User: The target is an integron gene cassette protein from Gammaproteobacteria.

Target sequence: MDTSVVFKTELFQPFLPEDSQVNPKVYGAELAYWLAKELAGQGIYTSYPEYEDWGWFIEFIVEDNEYWLCCGNFENEENMWKCFLKRHSKGLFKKTLAPLEPVIPLLNAVRLLLDETPEISSIEWSSEHDT

Starting nanobody, numbered sequentially: EVQLVESGGGQVETGGSLRLSCQASGSTSSIFIMAWFRQRPGKEREFVATINVKRDYTTYGSSVKGRFTISRDNAKSTVYLQMNSLKPEDTAVYYCYANWAQRFSWGQGTQVTVSS

Modelled complex:
Amino acid sequence: MDTSVVFKTELFQPFLPEDSQVNPKVYGAELAYWLAKELAGQGIYTSYPEYEDWGWFIEFIVEDNEYWLCCGNFENEENMWKCFLKRHSKGLFKKTLAPLEPVIPLLNAVRLLLDETPEISSIEWSSEHDT
Amino acid sequence: EVQLVESGGGQVETGGSLRLSCQASGSTSSIFIMAWFRQRPGKEREFVATINVKRDYTTYGSSVKGRFTISRDNAKSTVYLQMNSLKPEDTAVYYCYANWAQRFSWGQGTQVTVSS
Repeated sequence: MDTSVVFKTELFQPFLPEDSQVNPKVYGAELAYWLAKELAGQGIYTSYPEYEDWGWFIEFIVEDNEYWLCCGNFENEENMWKCFLKRHSKGLFKKTLAPLEPVIPLLNAVRLLLDETPEISSIEWSSEHDT
Repeated sequence: EVQLVESGGGQVETGGSLRLSCQASGSTSSIFIMAWFRQRPGKEREFVATINVKRDYTTYGSSVKGRFTISRDNAKSTVYLQMNSLKPEDTAVYYCYANWAQRFSWGQGTQVTVSS
């Protein structure tokens, strides 16, 4: 199943300087906030954006399954962005990843949102593992 | 809740066309998204097409864009998948899918076989 997407847009240019970013050239705040707001408009409720030293994400929890939709700039390419799903471990001893089926509503909403946004182009989905 | 029933599958020659139907019943007014997925032999289930039934926006998987069309008949609570220019690699079980907020439902699937 395709759980990662790369796309091109000028919508999410950082408006704060490099020194305000989580790490040098690690962007994604603007994209994460946009995703959270637009997804809510489709009835898909996530956390407000959060960040770690590697990037930004929004959390989606359903039926005790926890997912992060991670997002940020793609490599050092100008105006290239990536979103990818991170599934958290669950169950006894935390050995089982959260299943893919409960997160399909989120993935469908993202597919439609990206495609219906005129400023977004070059949309490529893949099953590529966390890169 | 919501039940989905697919129909319209069958055997067709390469280059042919089929139209799949998925009829929704139950609490259908709450549905946001309807979609088609398929499972090819020995492969995992993959995305084919989706429609936002509130805004009539559609999107397609790259392997079917330009050949397949998803549409809806609001009066019949039905979505369709018009499949044109079929290829042997389109042979799969096609599943209807619907979700509303964080809940979802799958249909039972309908077999499509494209012969050379």

Advisor: Every structure and every effect on binding described here comes from computation, not experiment.

User: The first trial pairs N52S in the binder's CDR2 with N99Q in CDR3. N52 rests against target L112, and N99 against target P105. How does predicted affinity change?

Advisor: It rises sharply, and this design becomes the parent. S52 still touches L112, while Q99 keeps the P105 contact and hydrogen-bonds to the P105 backbone and target N108. Glutamine's extra methylene probably brings its amide within reach, though this trial cannot separate the two substitutions.

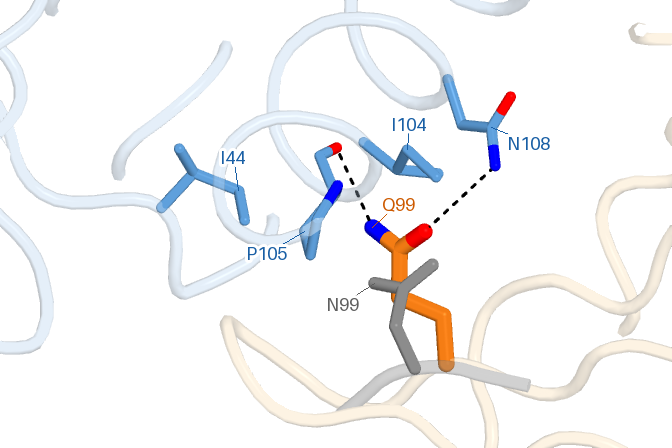
N99Q near target P105 and N108, with the old side chain gray, the new one orange and target residues blue. These views use one predicted model apiece and draw its polar contacts as dashes; a bond that most other predictions lack is treated as absent in the text.

User: Binder A101, in CDR3, sits against target G43. If we make A101G, do we lose affinity?

Advisor: No, we are predicted to gain it, and G101 joins the parent. Glycine only grazes target Q42, G43, I44 and P105. Removing the methyl may let the loop settle closer, since binder Q102 now hydrogen-bonds to the target Y45 backbone.

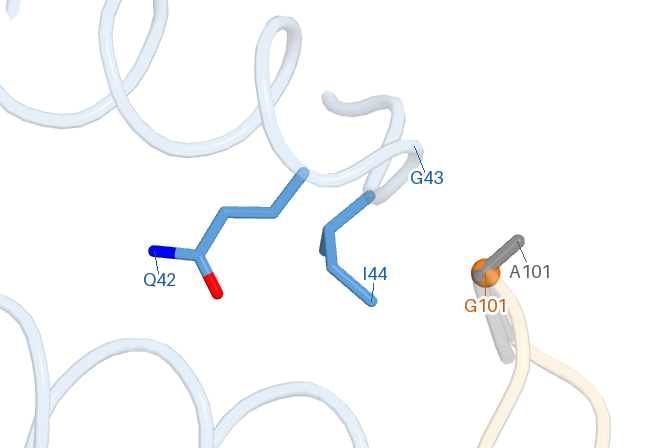
A101G beside target Q42, G43 and I44.

User: Binder F32, in CDR1, touches target Q42. Binder Q102 lies against target I44 and F60, besides bonding to Y45. Does F32Y with Q102N lose or gain affinity?

Advisor: It loses predicted affinity, so the parent stays. Y32 still touches Q42, but N102 keeps only F60. Asparagine may be too short to reach the Y45 backbone, although F32Y could also contribute.

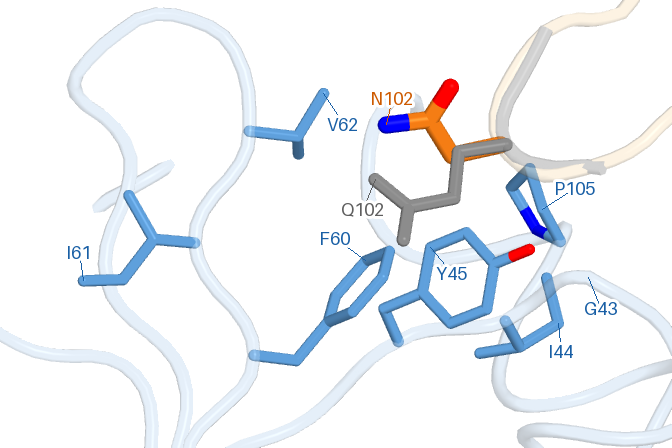
Q102N near target I44, Y45 and F60.

User: Binder S52 contacts target L112. Is S52Q a gain-of-affinity substitution?

Advisor: No, predicted affinity is about the same, and the parent keeps serine. Q52 also touches L112, and its longer polar side chain finds no new partner.

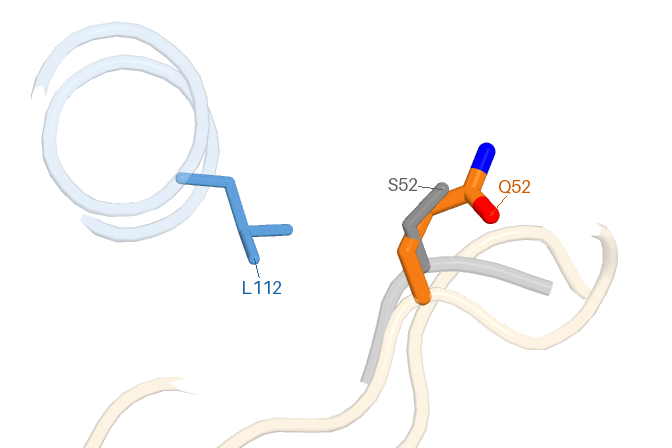
S52Q beside target L112.

User: Binder Q99 hydrogen-bonds to target N108 and the P105 backbone. Report the expected binding outcome of Q99S.

Advisor: Binding is likely much weaker than the parent's. S99 makes no lasting contact with the target. Serine can form hydrogen bonds but appears too short to do so here, so Q99 stays.

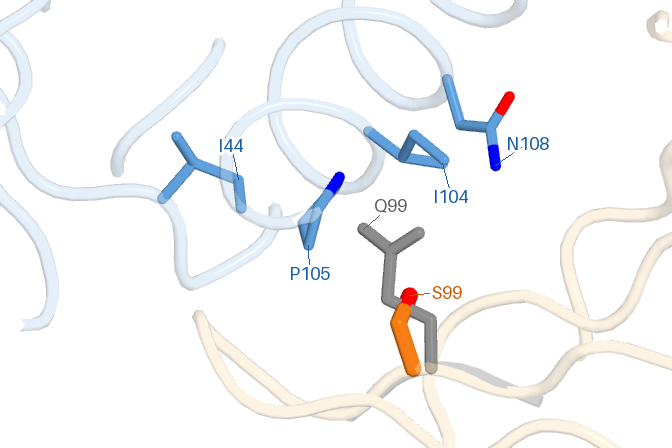
Q99S near target P105 and N108.

User: Binder S52 touches target L112, and binder G101 skims target Q42 to I44 and P105. Describe the change in predicted affinity from S52P with G101V.

Advisor: It falls steeply, and neither substitution is kept. The variant has no reliable modelled placement, so its contacts are unknown. Proline could distort CDR2, or valine could crowd a spot where glycine already outperforms alanine.

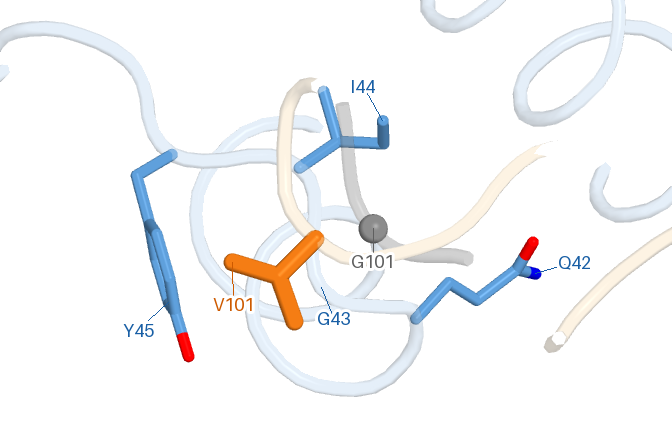
G101V beside target Q42, G43 and I44.

User: Binder I33, in CDR1, leans on target N108 and L112. Does I33L cost affinity?

Advisor: No, predicted affinity is roughly maintained, and the parent is unchanged. Leucine touches the same two residues, suggesting that either branching pattern suits an aliphatic side chain of this size.

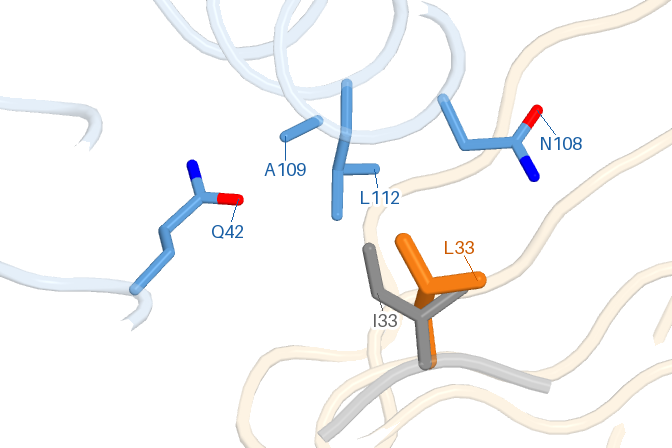
I33L against target N108 and L112.

User: Now take S52Y with Q99V, replacing the binder's serine at target L112 and its glutamine bonded to target P105 and N108. Is affinity gained or lost?

Advisor: The prediction is a large loss, so both are dropped. No dependable binding arrangement emerges. Valine cannot make glutamine's side-chain hydrogen bonds, and tyrosine may be too bulky, but their effects cannot be separated.

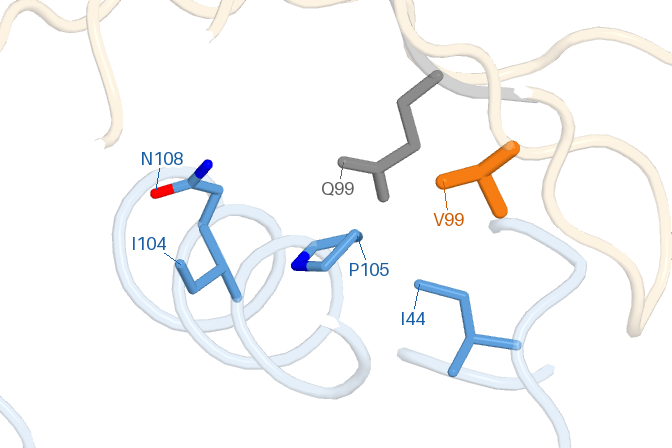
Q99V near target P105 and N108.

User: Binder Q102 contacts target I44 and F60 and bonds to the Y45 backbone. Does Q102M improve affinity?

Advisor: No, it reduces predicted affinity, and Q102 stays. Methionine lies against I44, F60 and target P105 but loses the hydrogen bond. Nonpolar contact apparently does not make up for the amide.

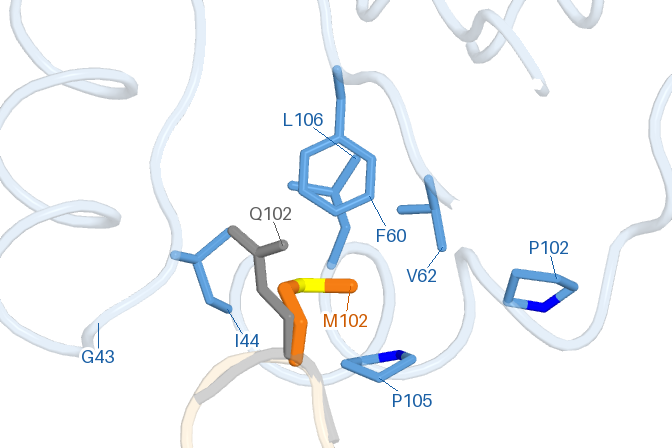
Q102M among target I44, F60 and P105.

User: What is the expected outcome of I33F, given that binder I33 contacts target N108 and L112?

Advisor: Binding is likely to be strongly impaired, so I33 remains. F33 touches N108 and target A109 but leaves L112, and binder T50 loses L112 too. The ring probably disrupts a fit that isoleucine and leucine both manage.

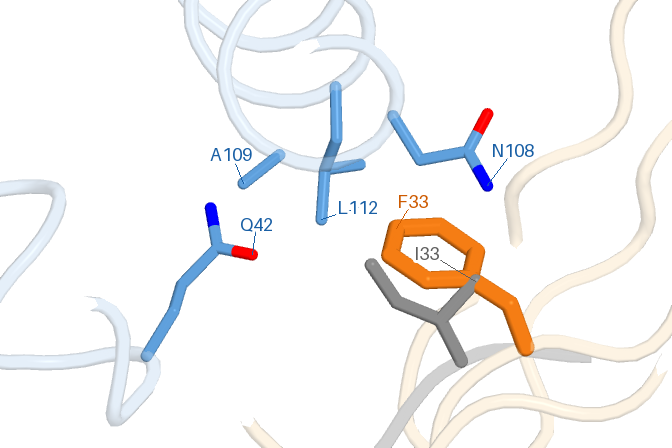
I33F near target N108, A109 and L112.

User: Binder F32 rests on target Q42. What does F32I do to predicted affinity?

Advisor: It holds about steady, and the parent keeps F32. Isoleucine hardly reaches Q42, which suggests that this contact contributes little.

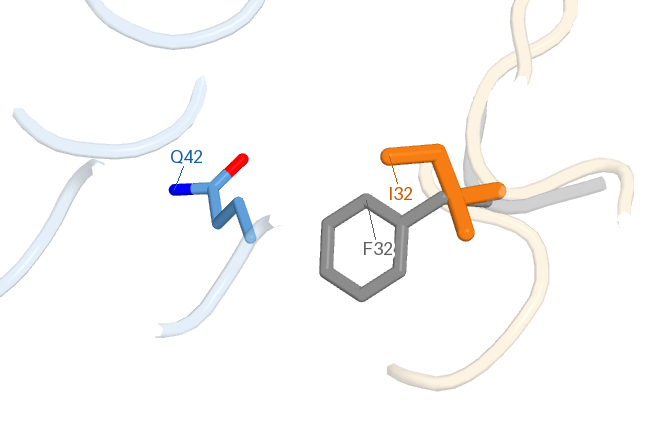
F32I beside target Q42.

User: If we make Q99M, replacing the binder's amide that bonds to target P105 and N108, do we lose affinity?

Advisor: Yes, predicted affinity falls sharply, and Q99 is retained. The model cannot place this variant with confidence. Methionine has similar length but no amide, so together with the serine result it suggests that both reach and hydrogen bonding matter.

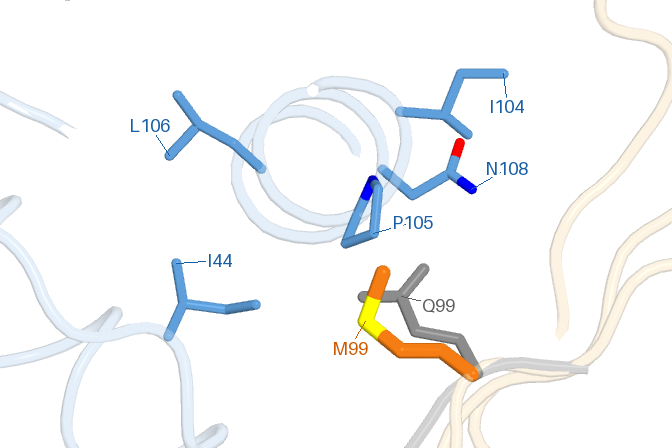
Q99M laid onto the parent's pose, near target P105 and N108.

User: Binder S52 touches target L112, while binder Q102 engages target I44, Y45 and F60. Does S52N with Q102N gain or lose affinity?

Advisor: It is predicted to lose affinity, leaving the parent in place. N52 keeps L112, and binder Y57 gains a hydrogen bond to target D115, but N102 again holds only F60. Both weaker pairs containing Q102N lose the same contacts, which points to it without isolating it.

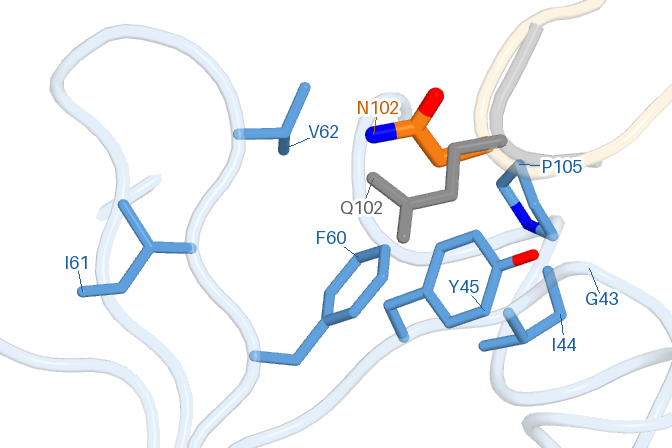
Q102N near target I44, Y45 and F60.

User: Binder T50, in CDR2, sits against target L112. Is T50R a gain-of-affinity substitution?

Advisor: No, it greatly reduces predicted affinity, so T50 stays. R50 forms a salt bridge with target D115 but presses against the positively charged target R111. Binder R55 loses its salt bridge to target E116, and binder T59 loses R111. Repulsion and crowding probably outweigh the new bridge and the hydrogen bonds gained elsewhere.

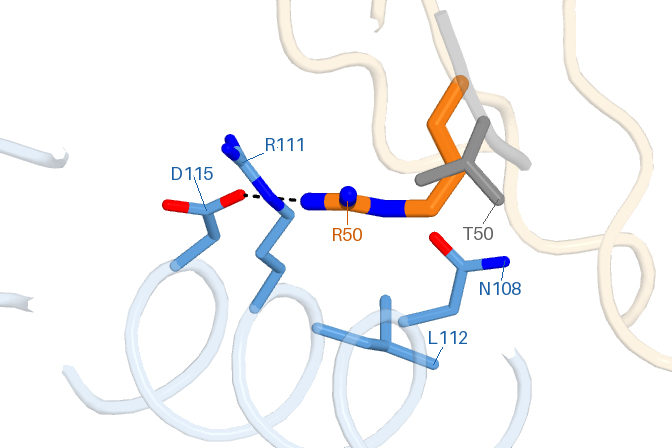
T50R among target R111, L112 and D115.

User: Binder Y57, in CDR2, lies against target E116. Report the expected binding outcome of Y57S.

Advisor: Binding is likely improved, and S57 enters the parent. Serine hydrogen-bonds to E116. A small hydroxyl donor probably suits this carboxylate better than an aromatic ring resting against it.

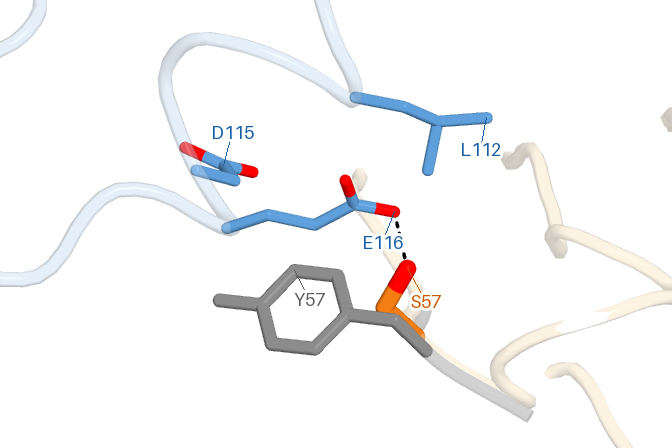
Y57S near target D115 and E116.

User: In this parent, binder S52 only brushes target L112. Describe the change in predicted affinity from S52F.

Advisor: It drops steeply, so serine stays. F52 contacts both L112 and target E116, so more contact alone does not help. The ring may crowd E116 and its polar partners, whereas glutamine, tolerated in the previous parent, is polar and flexible.

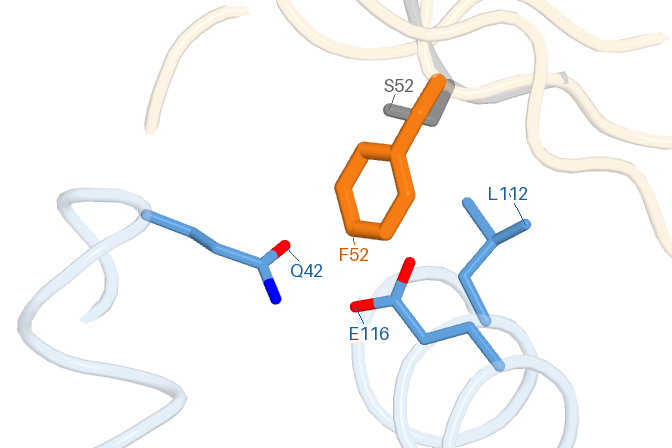
S52F near target L112 and E116.

User: Which design is best overall, and what does this target want from a binder?

Advisor: The best carries N52S, Y57S, N99Q and A101G. Its predicted binding is far better than the starting nanobody's, and its interface is modelled with confidence.

Final sequence: EVQLVESGGGQVETGGSLRLSCQASGSTSSIFIMAWFRQRPGKEREFVATISVKRDSTTYGSSVKGRFTISRDNAKSTVYLQMNSLKPEDTAVYYCYAQWGQRFSWGQGTQVTVSS

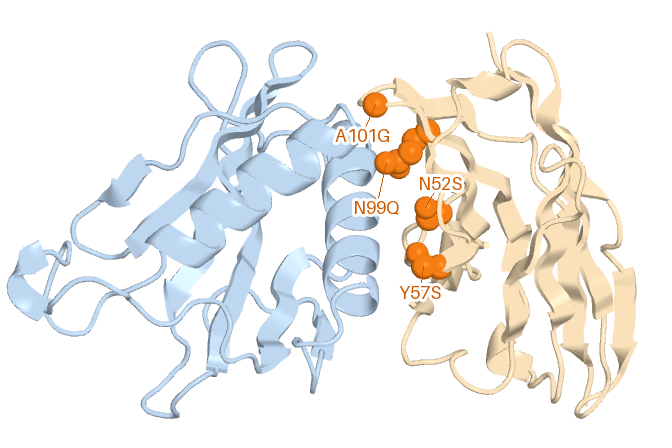
The whole final complex, with the target pale blue, the binder pale orange and the side chains that differ from the start as orange spheres.

The predictions favor two glutamines in the binder's CDR3, long enough to place their amides: Q99 at target N108 and the P105 backbone, and Q102 at the target Y45 backbone beside I44 and F60. Between them, binder position 101 does best as glycine.

Around target L112, they favor isoleucine or leucine at binder position 33, threonine at 50 and a polar residue such as serine at 52. Target E116 suits a hydrogen bond from binder S57 and a salt bridge from R55, while binder position 32 appears more forgiving. Binder F37, Y97, F104 and W106 cover the target's E101 to P105 stretch, and binder F47 and T59 meet target R111, though no trial tests these positions.

The predictions argue against shortening either glutamine or removing its amide, putting aromatic rings at binder positions 33 or 52, and placing arginine at 50 beside target R111.